Mutating a nanobody against a Pseudoxanthomonas glutaredoxin

The starting design was a 126-residue nanobody, and the model could not place it confidently anywhere on its target, a glutaredoxin family protein from Pseudoxanthomonas. All structures and effects described here come from structure prediction rather than measurement, so real binding may differ.

Target sequence: MSRTFLILVSILAALGAGHHAWKRIKAHLEASMMDAAIVESSRNSVLVYGRDGCGYTRQMLASLQSRNIPVTYVDLDLPHASSAFHERFDGTGLAGPRGYALPVVEVDGEVSMRPTPDVVAYHFQTRD

Starting nanobody: QVQLQESGGGLVQAGGSLRLSCAASGNISSISRMGWYRQAPGKERELVASITSIGNTKYADSVKGRFTISRDNAKNTVYLQMNSLKPEDTAVYYCAARRFRSITDPPPSSDDYDYWGQGTQVTVSS

In silico complex, binder last:
């Protein structure tokens, strides 16, 4: 084997390793930024965990918006958001026998599956 | 069951700093909020600071800008960094933890925390 071949193979391996490392770093940064944004957005807002295809989710979002209640929407169709949701709520006793009924709504650390918008608004307006 | 172990209290001069720690053990995945309450002699127990499992914080007006609550998820420990301490901060400080609850219930009062520590004395001398 010539020195030129070994040098070229080493350069290609280094580029491949660098590309792979960069992809891992980028994915980690994106996940961390999403978690930080959820924390920041949830400070004084209602957290709504749901899906765009869920009628109950859309009804909740529309009702809270019409009441000028700040909402942080967590879209569970996104894989990272879904994974973070399950990390947090699995094993807490929230889920029913058939799993989670969307939307899951959180106000000031109080969480429920598919509450009414009136109850959510009440809890938000009386939070403290 | 959840157990709370407080540490870090003591005597400090006005203007000084202390850091309280509260280590949680047991069924900690069920905890939605942890916080610090304090009670001075002859006064009602009051919220000092609380933090949810997702990092939402609340502070009493009397401590805003001076105290910082934080959480180390790897250690299941909540910290209260107390800076610029005043004699008025003298009290027994209690760690408290609250389990996830349903939104369909009435909003909880200060007495709706499920687990309480033994308390740690903080004394700020003039």
């Amino acid at each position: 084997m010539s020195r030129t071949f070994l040098i070229l193979v080493s350069i290609l391996a280094a580029l491949g390793a660098g590309h792979h490392a960069w992809k891992r770093i980028k994915a980690h940064l994106e996940a961390s930024m999403m978690d930080a944004a959820i924390v920041e957005s949830s400070r004084n807002s209602v957290l709504v965990y749901g899906r765009d295809g869920c009628g109950y989710t859309r009804q909740m979002l529309a009702s809270l918006q019409s009441r000028n209640i700040p909402v942080t929407y967590v879209d569970l169709d996104l894989p990272h958001a879904s994974s973070a949701f399950h990390e947090r709520f699995d094993g807490t006793g929230l889920a029913g026998p058939r799993g989670y009924a969307l939307p899951v709504v959180e106000v000031d650390g109080e969480v429920s599956m598919r509450p009414t918008p009136d109850v959510v608004a009440y809890h938000f307006q009386t939070r403290d | 069951q959840v157990q709370l172990q407080e540490s870090g209290g003591g005597l400090v001069q006005a203007g000084g700093s202390l850091r309280l720690s509260c280590a949680a053990s047991g069924n900690i995945s069920s905890i939605s909020r942890m916080g610090w309450y304090r009670q001075a002699p002859g006064k009602e127990r009051e919220l000092v600071a609380s933090i949810t499992s997702i990092g939402n914080t609340k502070y009493a007006d009397s401590v805003k800008g001076r105290f910082t609550i934080s959480r180390d998820n790897a250690k299941n420990t909540v910290y209260l960094q107390m800076n610029s301490l005043k004699p008025e901060d003298t009290a027994v400080y209690y760690c408290a933890a609250r389990r996830f609850r349903s939104i369909t219930d009435p909003p909880p009062s200060s007495d709706d925390y499920d687990y309480w520590g033994q308390g740690t004395q903080v004394t700020v001398s003039s």

Residues are numbered sequentially along each chain, without an antibody numbering scheme. A script chose the mutations, which all refer to the nanobody. Each variant was built on and compared with the baseline, meaning the best design up to that point.

1. I54R, in CDR2, was predicted to be beneficial. With Ile54 there had been no reliable pose. Arg54 lay against the target's Ile38, Val39 and Arg88, hydrogen bonded to Tyr49 and formed a salt bridge with Glu106. Arginine combines a long hydrocarbon stem with a charged tip, which probably suited this mixed surface despite the like charge of the target's Arg88. This variant became the baseline.

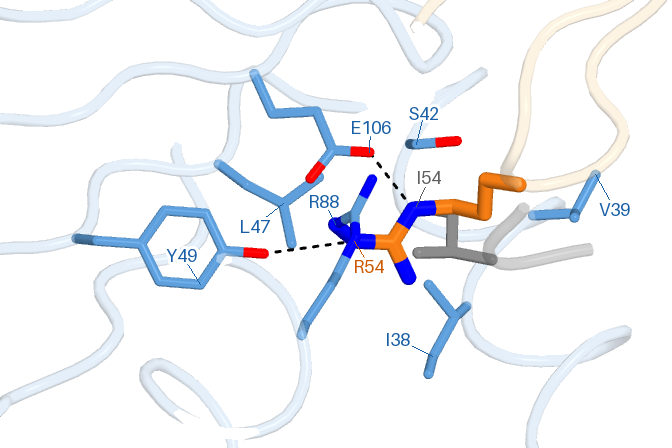
I54R beside the target's Ile38, Val39, Tyr49, Arg88 and Glu106, with the old side chain in gray, the new one in orange and target residues in blue. Dashes in these pictures mark polar contacts in a single prediction; the text follows the consensus of the predictions, so the two can differ.

2. D111E, in CDR3, was predicted to be neutral. Neither Asp111 nor Glu111 made consistent contact with the target, so lengthening the side chain while keeping its charge had little to act on. The baseline kept Asp111.

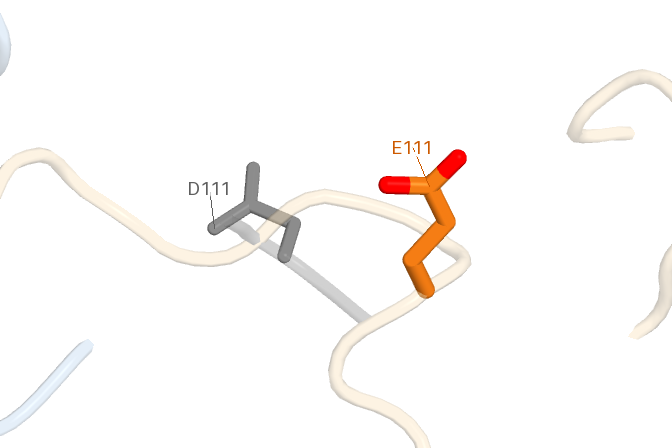
D111E with the two designs overlaid and no target residue near enough to be drawn.

3. With R54Y, predicted affinity decreased sharply. Arg54 had supplied packing, a hydrogen bond and a salt bridge to the target's Glu106, whereas the Tyr54 variant had no dependable pose. A broad, rigid ring may fit poorly where a flexible chain had lain. Arg54 stayed.

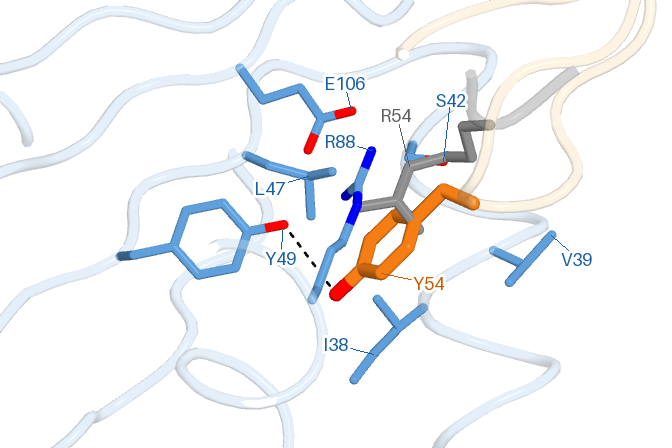
R54Y among the target's Ile38, Val39, Tyr49, Arg88 and Glu106.

4. S53R, in CDR2, was predicted to be highly damaging. Ser53 had only grazed the target's Arg88, and with Arg53 the model could no longer settle on a placement. A much larger, positive side chain next to a target arginine could bring both crowding and repulsion. The mutation was discarded.

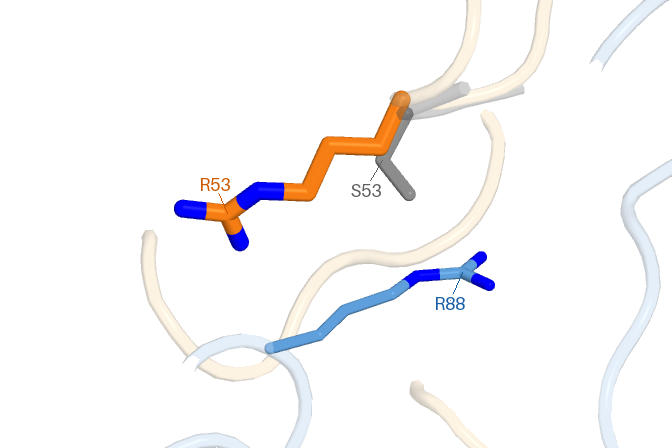
S53R overlaid on the baseline pose, next to the target's Arg88.

5. T52Y, also in CDR2, was predicted to bind worse. Thr52 had rested on the target's Gly109, in a short loop between strands, while Tyr52 left the pose uncertain. Glycine lets a partner come close to the backbone, and tyrosine was probably too large for so close an approach. Thr52 was retained.

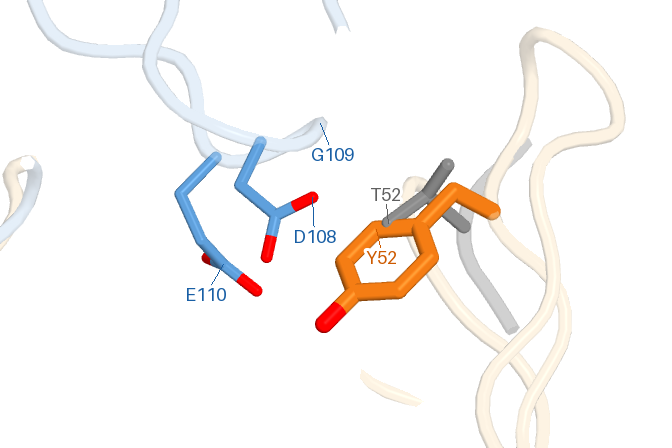
T52Y near the target's Asp108, Gly109 and Glu110.

6. S29R, in CDR1, greatly improved the modelled interface. Ser29 had hydrogen bonded to the backbone of the target's Gly91. Arg29 instead reached the backbone of Glu87, Arg88 and Asp90, where a target helix ends and turns into a loop. Helix ends expose carbonyl oxygens, and a positive side chain rich in hydrogen bond donors is a natural partner for them, which likely explains the gain. The baseline now carried Arg29 and Arg54.

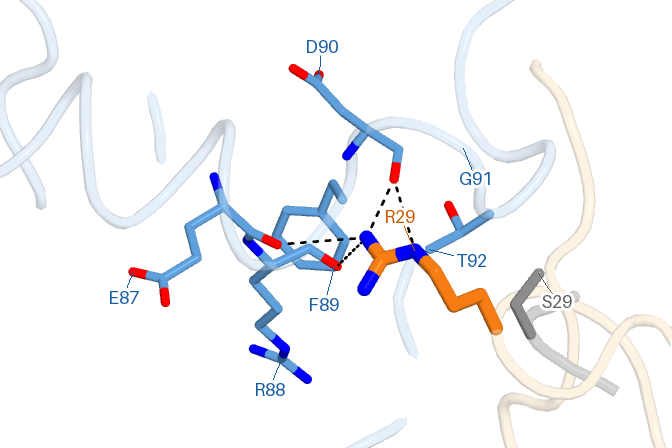
S29R beside the target segment from Glu87 to Thr92.

7. R54F was predicted to be strongly deleterious. Phe54 packed against the target's Arg88 and Phe89, but gave up the Glu106 salt bridge, the Tyr49 hydrogen bond and the contact with Val39. The nanobody's Arg29 also lost its bond to the Arg88 backbone. New contacts from its Arg33 to the target's Asp108 backbone and from its Ile103 to Arg114 evidently did not compensate. Like tyrosine, this ring seemed a poor fit, and it was dropped.

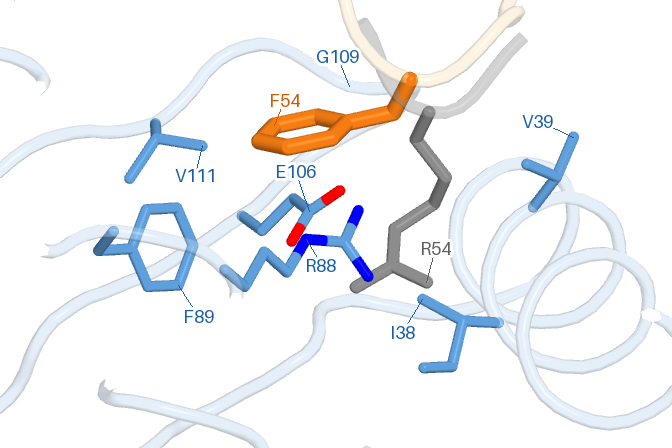
R54F with the target's Val39, Arg88, Phe89 and Glu106.

8. R29Q and R33H in CDR1, together with I103V in CDR3, decreased predicted affinity. Gln29 merely brushed the target's Gly91 and Thr92, losing the arginine's backbone bonds. His33 still touched Glu110, but a hydrogen bond replaced the salt bridge. Val103 scarcely reached Met113, against which Ile103 had packed. Each mutation thinned a contact, so the loss could not be assigned to any one, and none was kept.

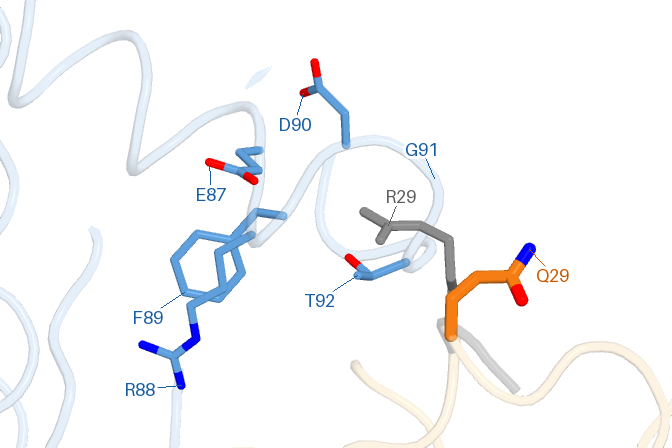
R29Q beside the target's Glu87, Arg88, Asp90, Gly91 and Thr92.

9. R54P was predicted to be advantageous. The arginine's bonds to the target's Glu106 and Tyr49 disappeared, showing that they were dispensable. Pro54 sat against Asp35 and Ile38 on a target helix, and the nanobody's Asn56 gained contact with Val39. The compact proline may have stiffened CDR2 in a useful shape, and it removed a positive charge from beside the target's Arg88. Pro54 joined Arg29 in the baseline.

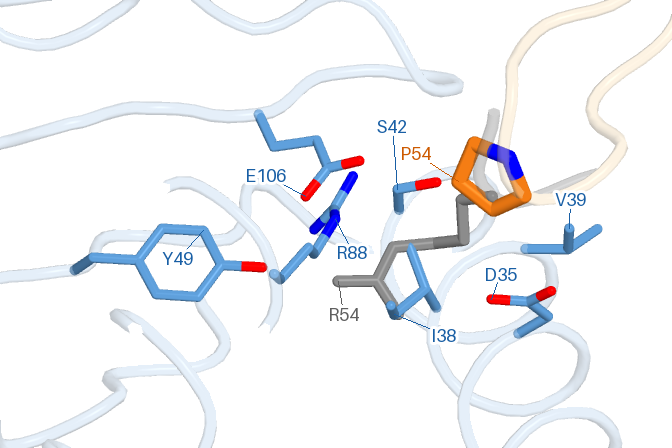
R54P near the target's Asp35, Ile38, Val39, Arg88 and Glu106.

10. Combining P54I with the CDR3 mutations F100V and S102H made the modelled interface deteriorate severely. In the baseline, Pro54 met the target's Asp35 and Ile38, Phe100 lay on a largely hydrophobic patch of Phe89, Thr92, Leu94 and Val111, and Ser102 skimmed Gly93 to Gly96 and Met113. The variant had no trustworthy pose. Valine would cover less of that patch, but any of the three mutations could have been responsible. All were set aside.

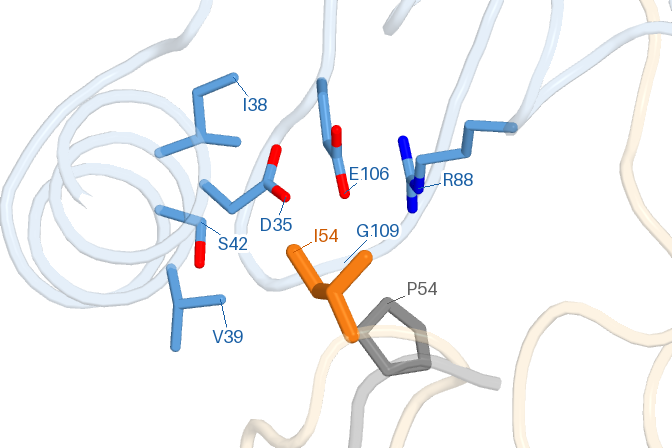
P54I near the target's Asp35, Ile38 and Val39.

11. S53F was predicted to bind much worse. Ser53 had lightly touched the target's Asp35, whereas Phe53 found no lasting partner, and the nanobody's Thr104 lost contact with the target's Pro97. These small changes do not explain so large a drop. Still, two chemically different bulky residues had now fared badly here, suggesting a preference for a small one. Ser53 remained.

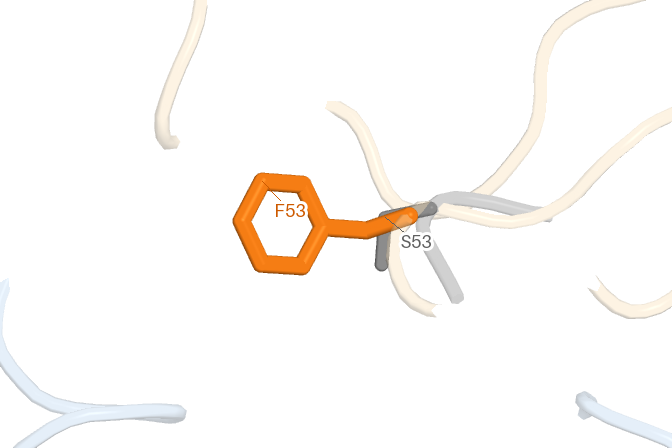
S53F, with no target residue within drawing range.

12. N27Q in CDR1, with F100L and S102T in CDR3, brought a large decrease in predicted affinity. Gln27 lost the asparagine's faint contact with the target's Gly91. Leu100 kept Leu94 and Val111 but no longer covered Phe89 or Thr92, and Thr102 just grazed Val111 and Ser112. The pose shifted, giving the nanobody's Arg33 new bonds to the target's Asp108 and its Arg101 a backbone bond to Val111. Meanwhile its Asn56, Ile103 and Thr104 came away from the target's Gly109, Ala101 and Pro97, respectively. Poorer coverage at position 100 was a plausible cause, though not tested alone. The baseline stood.

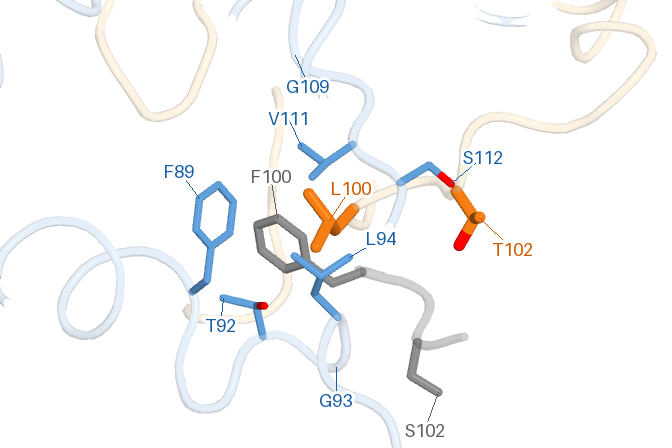
F100L and S102T near the target's Phe89, Thr92, Leu94, Val111 and Ser112.

13. G55V, in CDR2, was predicted to be very damaging. Gly55 had lightly touched the target's Val39, and Val55 added only a glancing contact with Arg43. The nanobody moved, and its Asn56 lost hydrogen bonds to the target's Ser42 and Asp108, along with packing on Asp108. Its Arg33, Ser53 and Pro54 gained contacts with Asp108, Arg88 and Val39, respectively. Glycine allows backbone turns that branched valine resists, so the loop may have been distorted. Gly55 was kept.

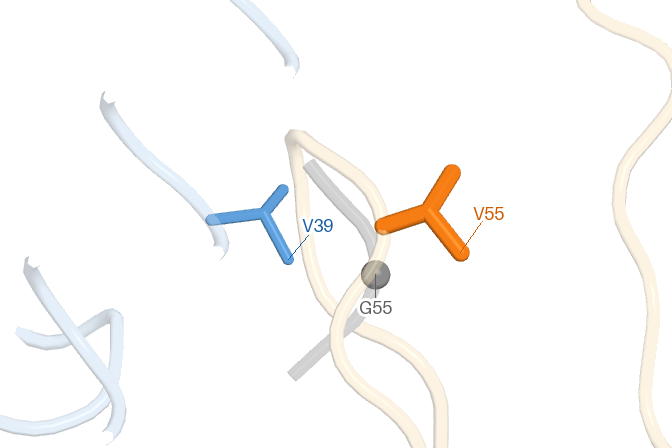
G55V next to the target's Val39.

14. The charge reversal R98E, in CDR3, was predicted to be severely deleterious. Arg98 had formed a salt bridge with the target's Glu110, and with Glu98 no convincing pose remained. The likely reason is that attraction became repulsion, at an acidic residue that also engaged the nanobody's Arg33. Arg98 stayed in place.

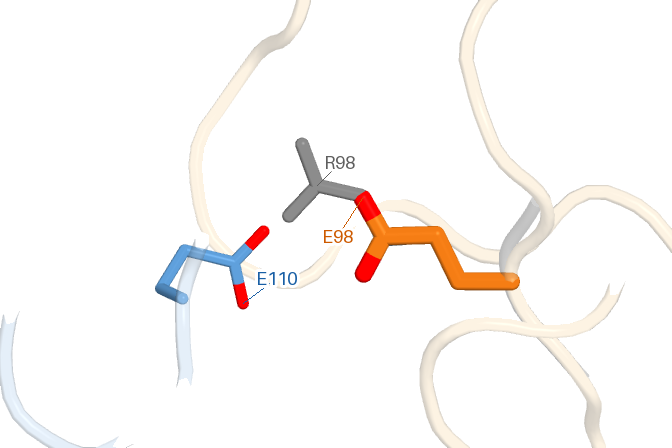
R98E overlaid on the baseline pose, beside the target's Glu110.

15. With R98G, F100L and S102T together, predicted affinity fell steeply. Gly98 had no side chain to pair with the target's Glu110, Leu100 offered less surface to the patch around Phe89, and Thr102 replaced a serine that had made only light contacts. The model could not place this variant reliably. The latter two mutations had retained a pose in variant 12, hinting that losing Arg98 added to the harm, though the backgrounds also differed at position 27. Nothing was carried forward.

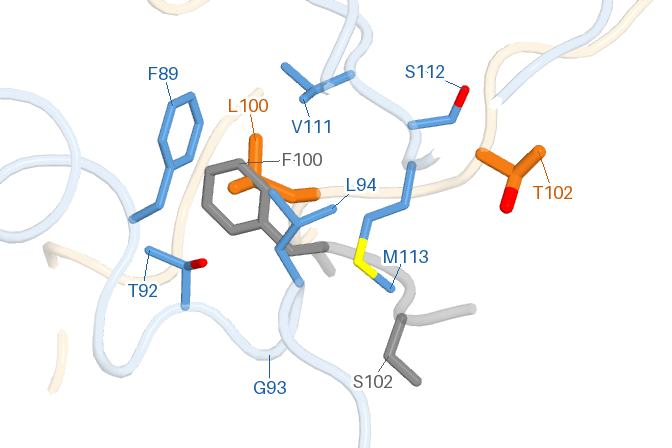
F100L and S102T with the target's Phe89, Thr92, Leu94, Val111 and Met113.

16. The combination of R29H, F100V and S102Y was predicted to bind far worse. Once again the pose became uncertain. Histidine lacks the reach that let Arg29 bond to the target's helix end, valine is much smaller than Phe100, and tyrosine put bulk where Ser102 had skimmed the surface. Their separate effects could not be untangled, and the baseline was unchanged.

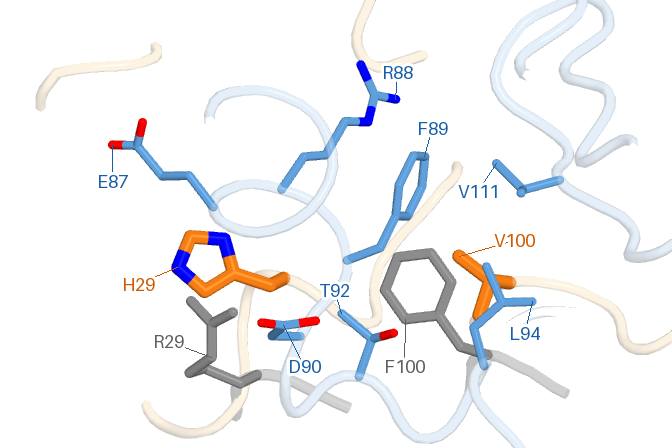
R29H and F100V near the target's Glu87, Arg88, Phe89, Asp90, Leu94 and Val111.

17. P54Y caused a major deterioration of the modelled interface. Pro54 had nestled against the target's Asp35 and Ile38, while Tyr54 gave no reliable placement. Aromatic rings had now fared poorly in place of both arginine and proline, which suggests that shape mattered more here than hydrophobic surface. Pro54 was retained.

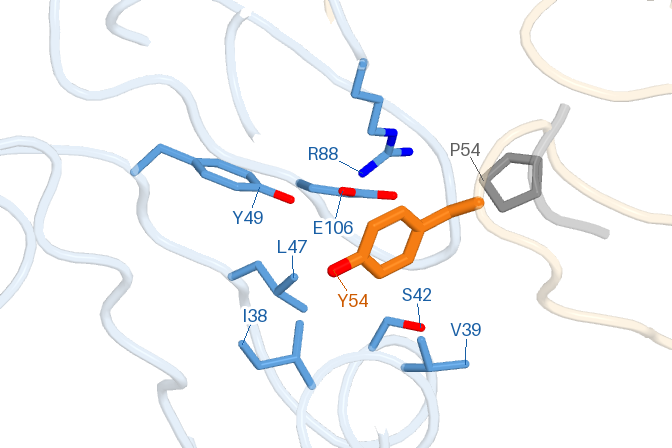
P54Y among the target's Ile38, Val39, Tyr49, Arg88 and Glu106.

18. N56L in CDR2, with I103L and D105Y in CDR3, increased predicted affinity. Leu56 gave up the asparagine's hydrogen bonds to the target's Ser42 and Asp108 and packed against Val39, Arg43 and Asp108. In a shifted pose, position 103 left the target's Ala101 and Met113, and Leu103 settled among Val107, Glu110, Ser112, Pro115, Val119, Val120 and His123, between strands and a helix. Asp105 had had no steady partner, but Tyr105 lay on Val119 and Tyr122 and hydrogen bonded to the Val119 backbone. The nanobody's Thr104 traded contact with the target's Pro97 for a backbone hydrogen bond to His123, its Pro108 met Glu110, and its Arg33 bonded to the Asp108 backbone. Burying more hydrophobic surface probably helped, although no mutation could be credited alone. All three were kept.

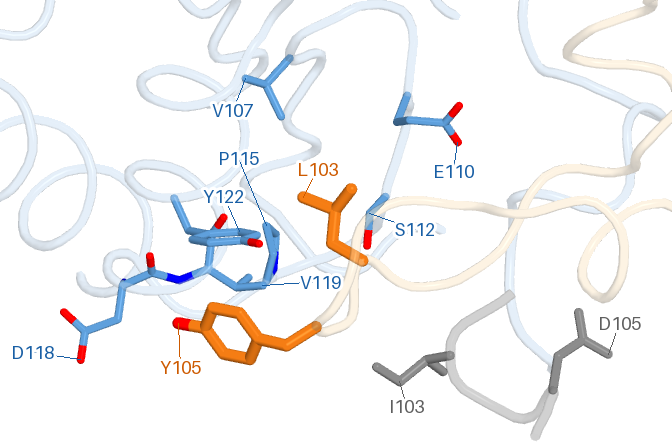
I103L and D105Y with the two designs overlaid, near the target's Val107, Pro115, Val119 and Tyr122.

Variant 18 was the best design overall. It differed from the start by S29R, I54P, N56L, I103L and D105Y, had a confidently modelled interface and was predicted to bind far better.

Final nanobody: QVQLQESGGGLVQAGGSLRLSCAASGNIRSISRMGWYRQAPGKERELVASITSPGLTKYADSVKGRFTISRDNAKNTVYLQMNSLKPEDTAVYYCAARRFRSLTYPPPSSDDYDYWGQGTQVTVSS

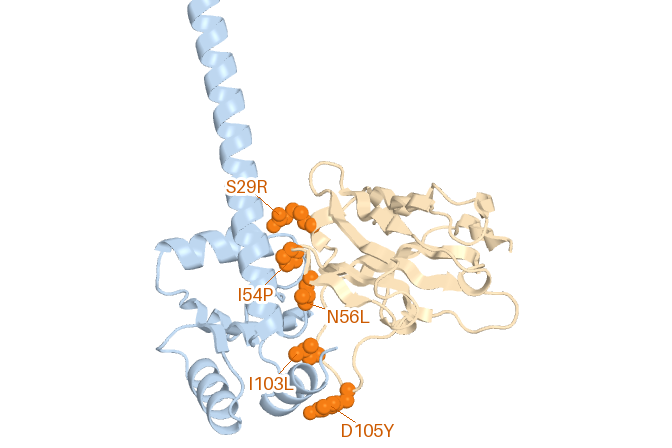
The final complex, with the target in pale blue, the nanobody in pale orange and the side chains that differ from the start as orange spheres.

For this target, the predictions favor positive side chains at the helix end around Glu87 to Asp90 and at the acidic Asp108 and Glu110. The nanobody's Arg29 served the first site, while its Arg33 and Arg98 paired with Glu110 and its Lys58 with Asp108. They also favor hydrophobic cover from CDR3, with Phe100 on the target's Phe89, Leu94 and Val111, Leu103 beside Val107 and Val120, and Tyr105 and Pro107 against Tyr122. The support for particular residues at positions 33, 56, 100, 103 and 105 came from combined mutations and contacts, so it is less certain.

In CDR2, the predictions favor a compact loop of Thr52, Ser53, Pro54 and Gly55, followed by Leu56, fitted against the target's Gly109 and the helix bearing Ile38 and Val39. They argue against bulky residues at nanobody positions 52 and 53, aromatic rings at 54, a branched side chain at 55 and negative charge at 98, and more tentatively against shrinking Arg29 or Phe100.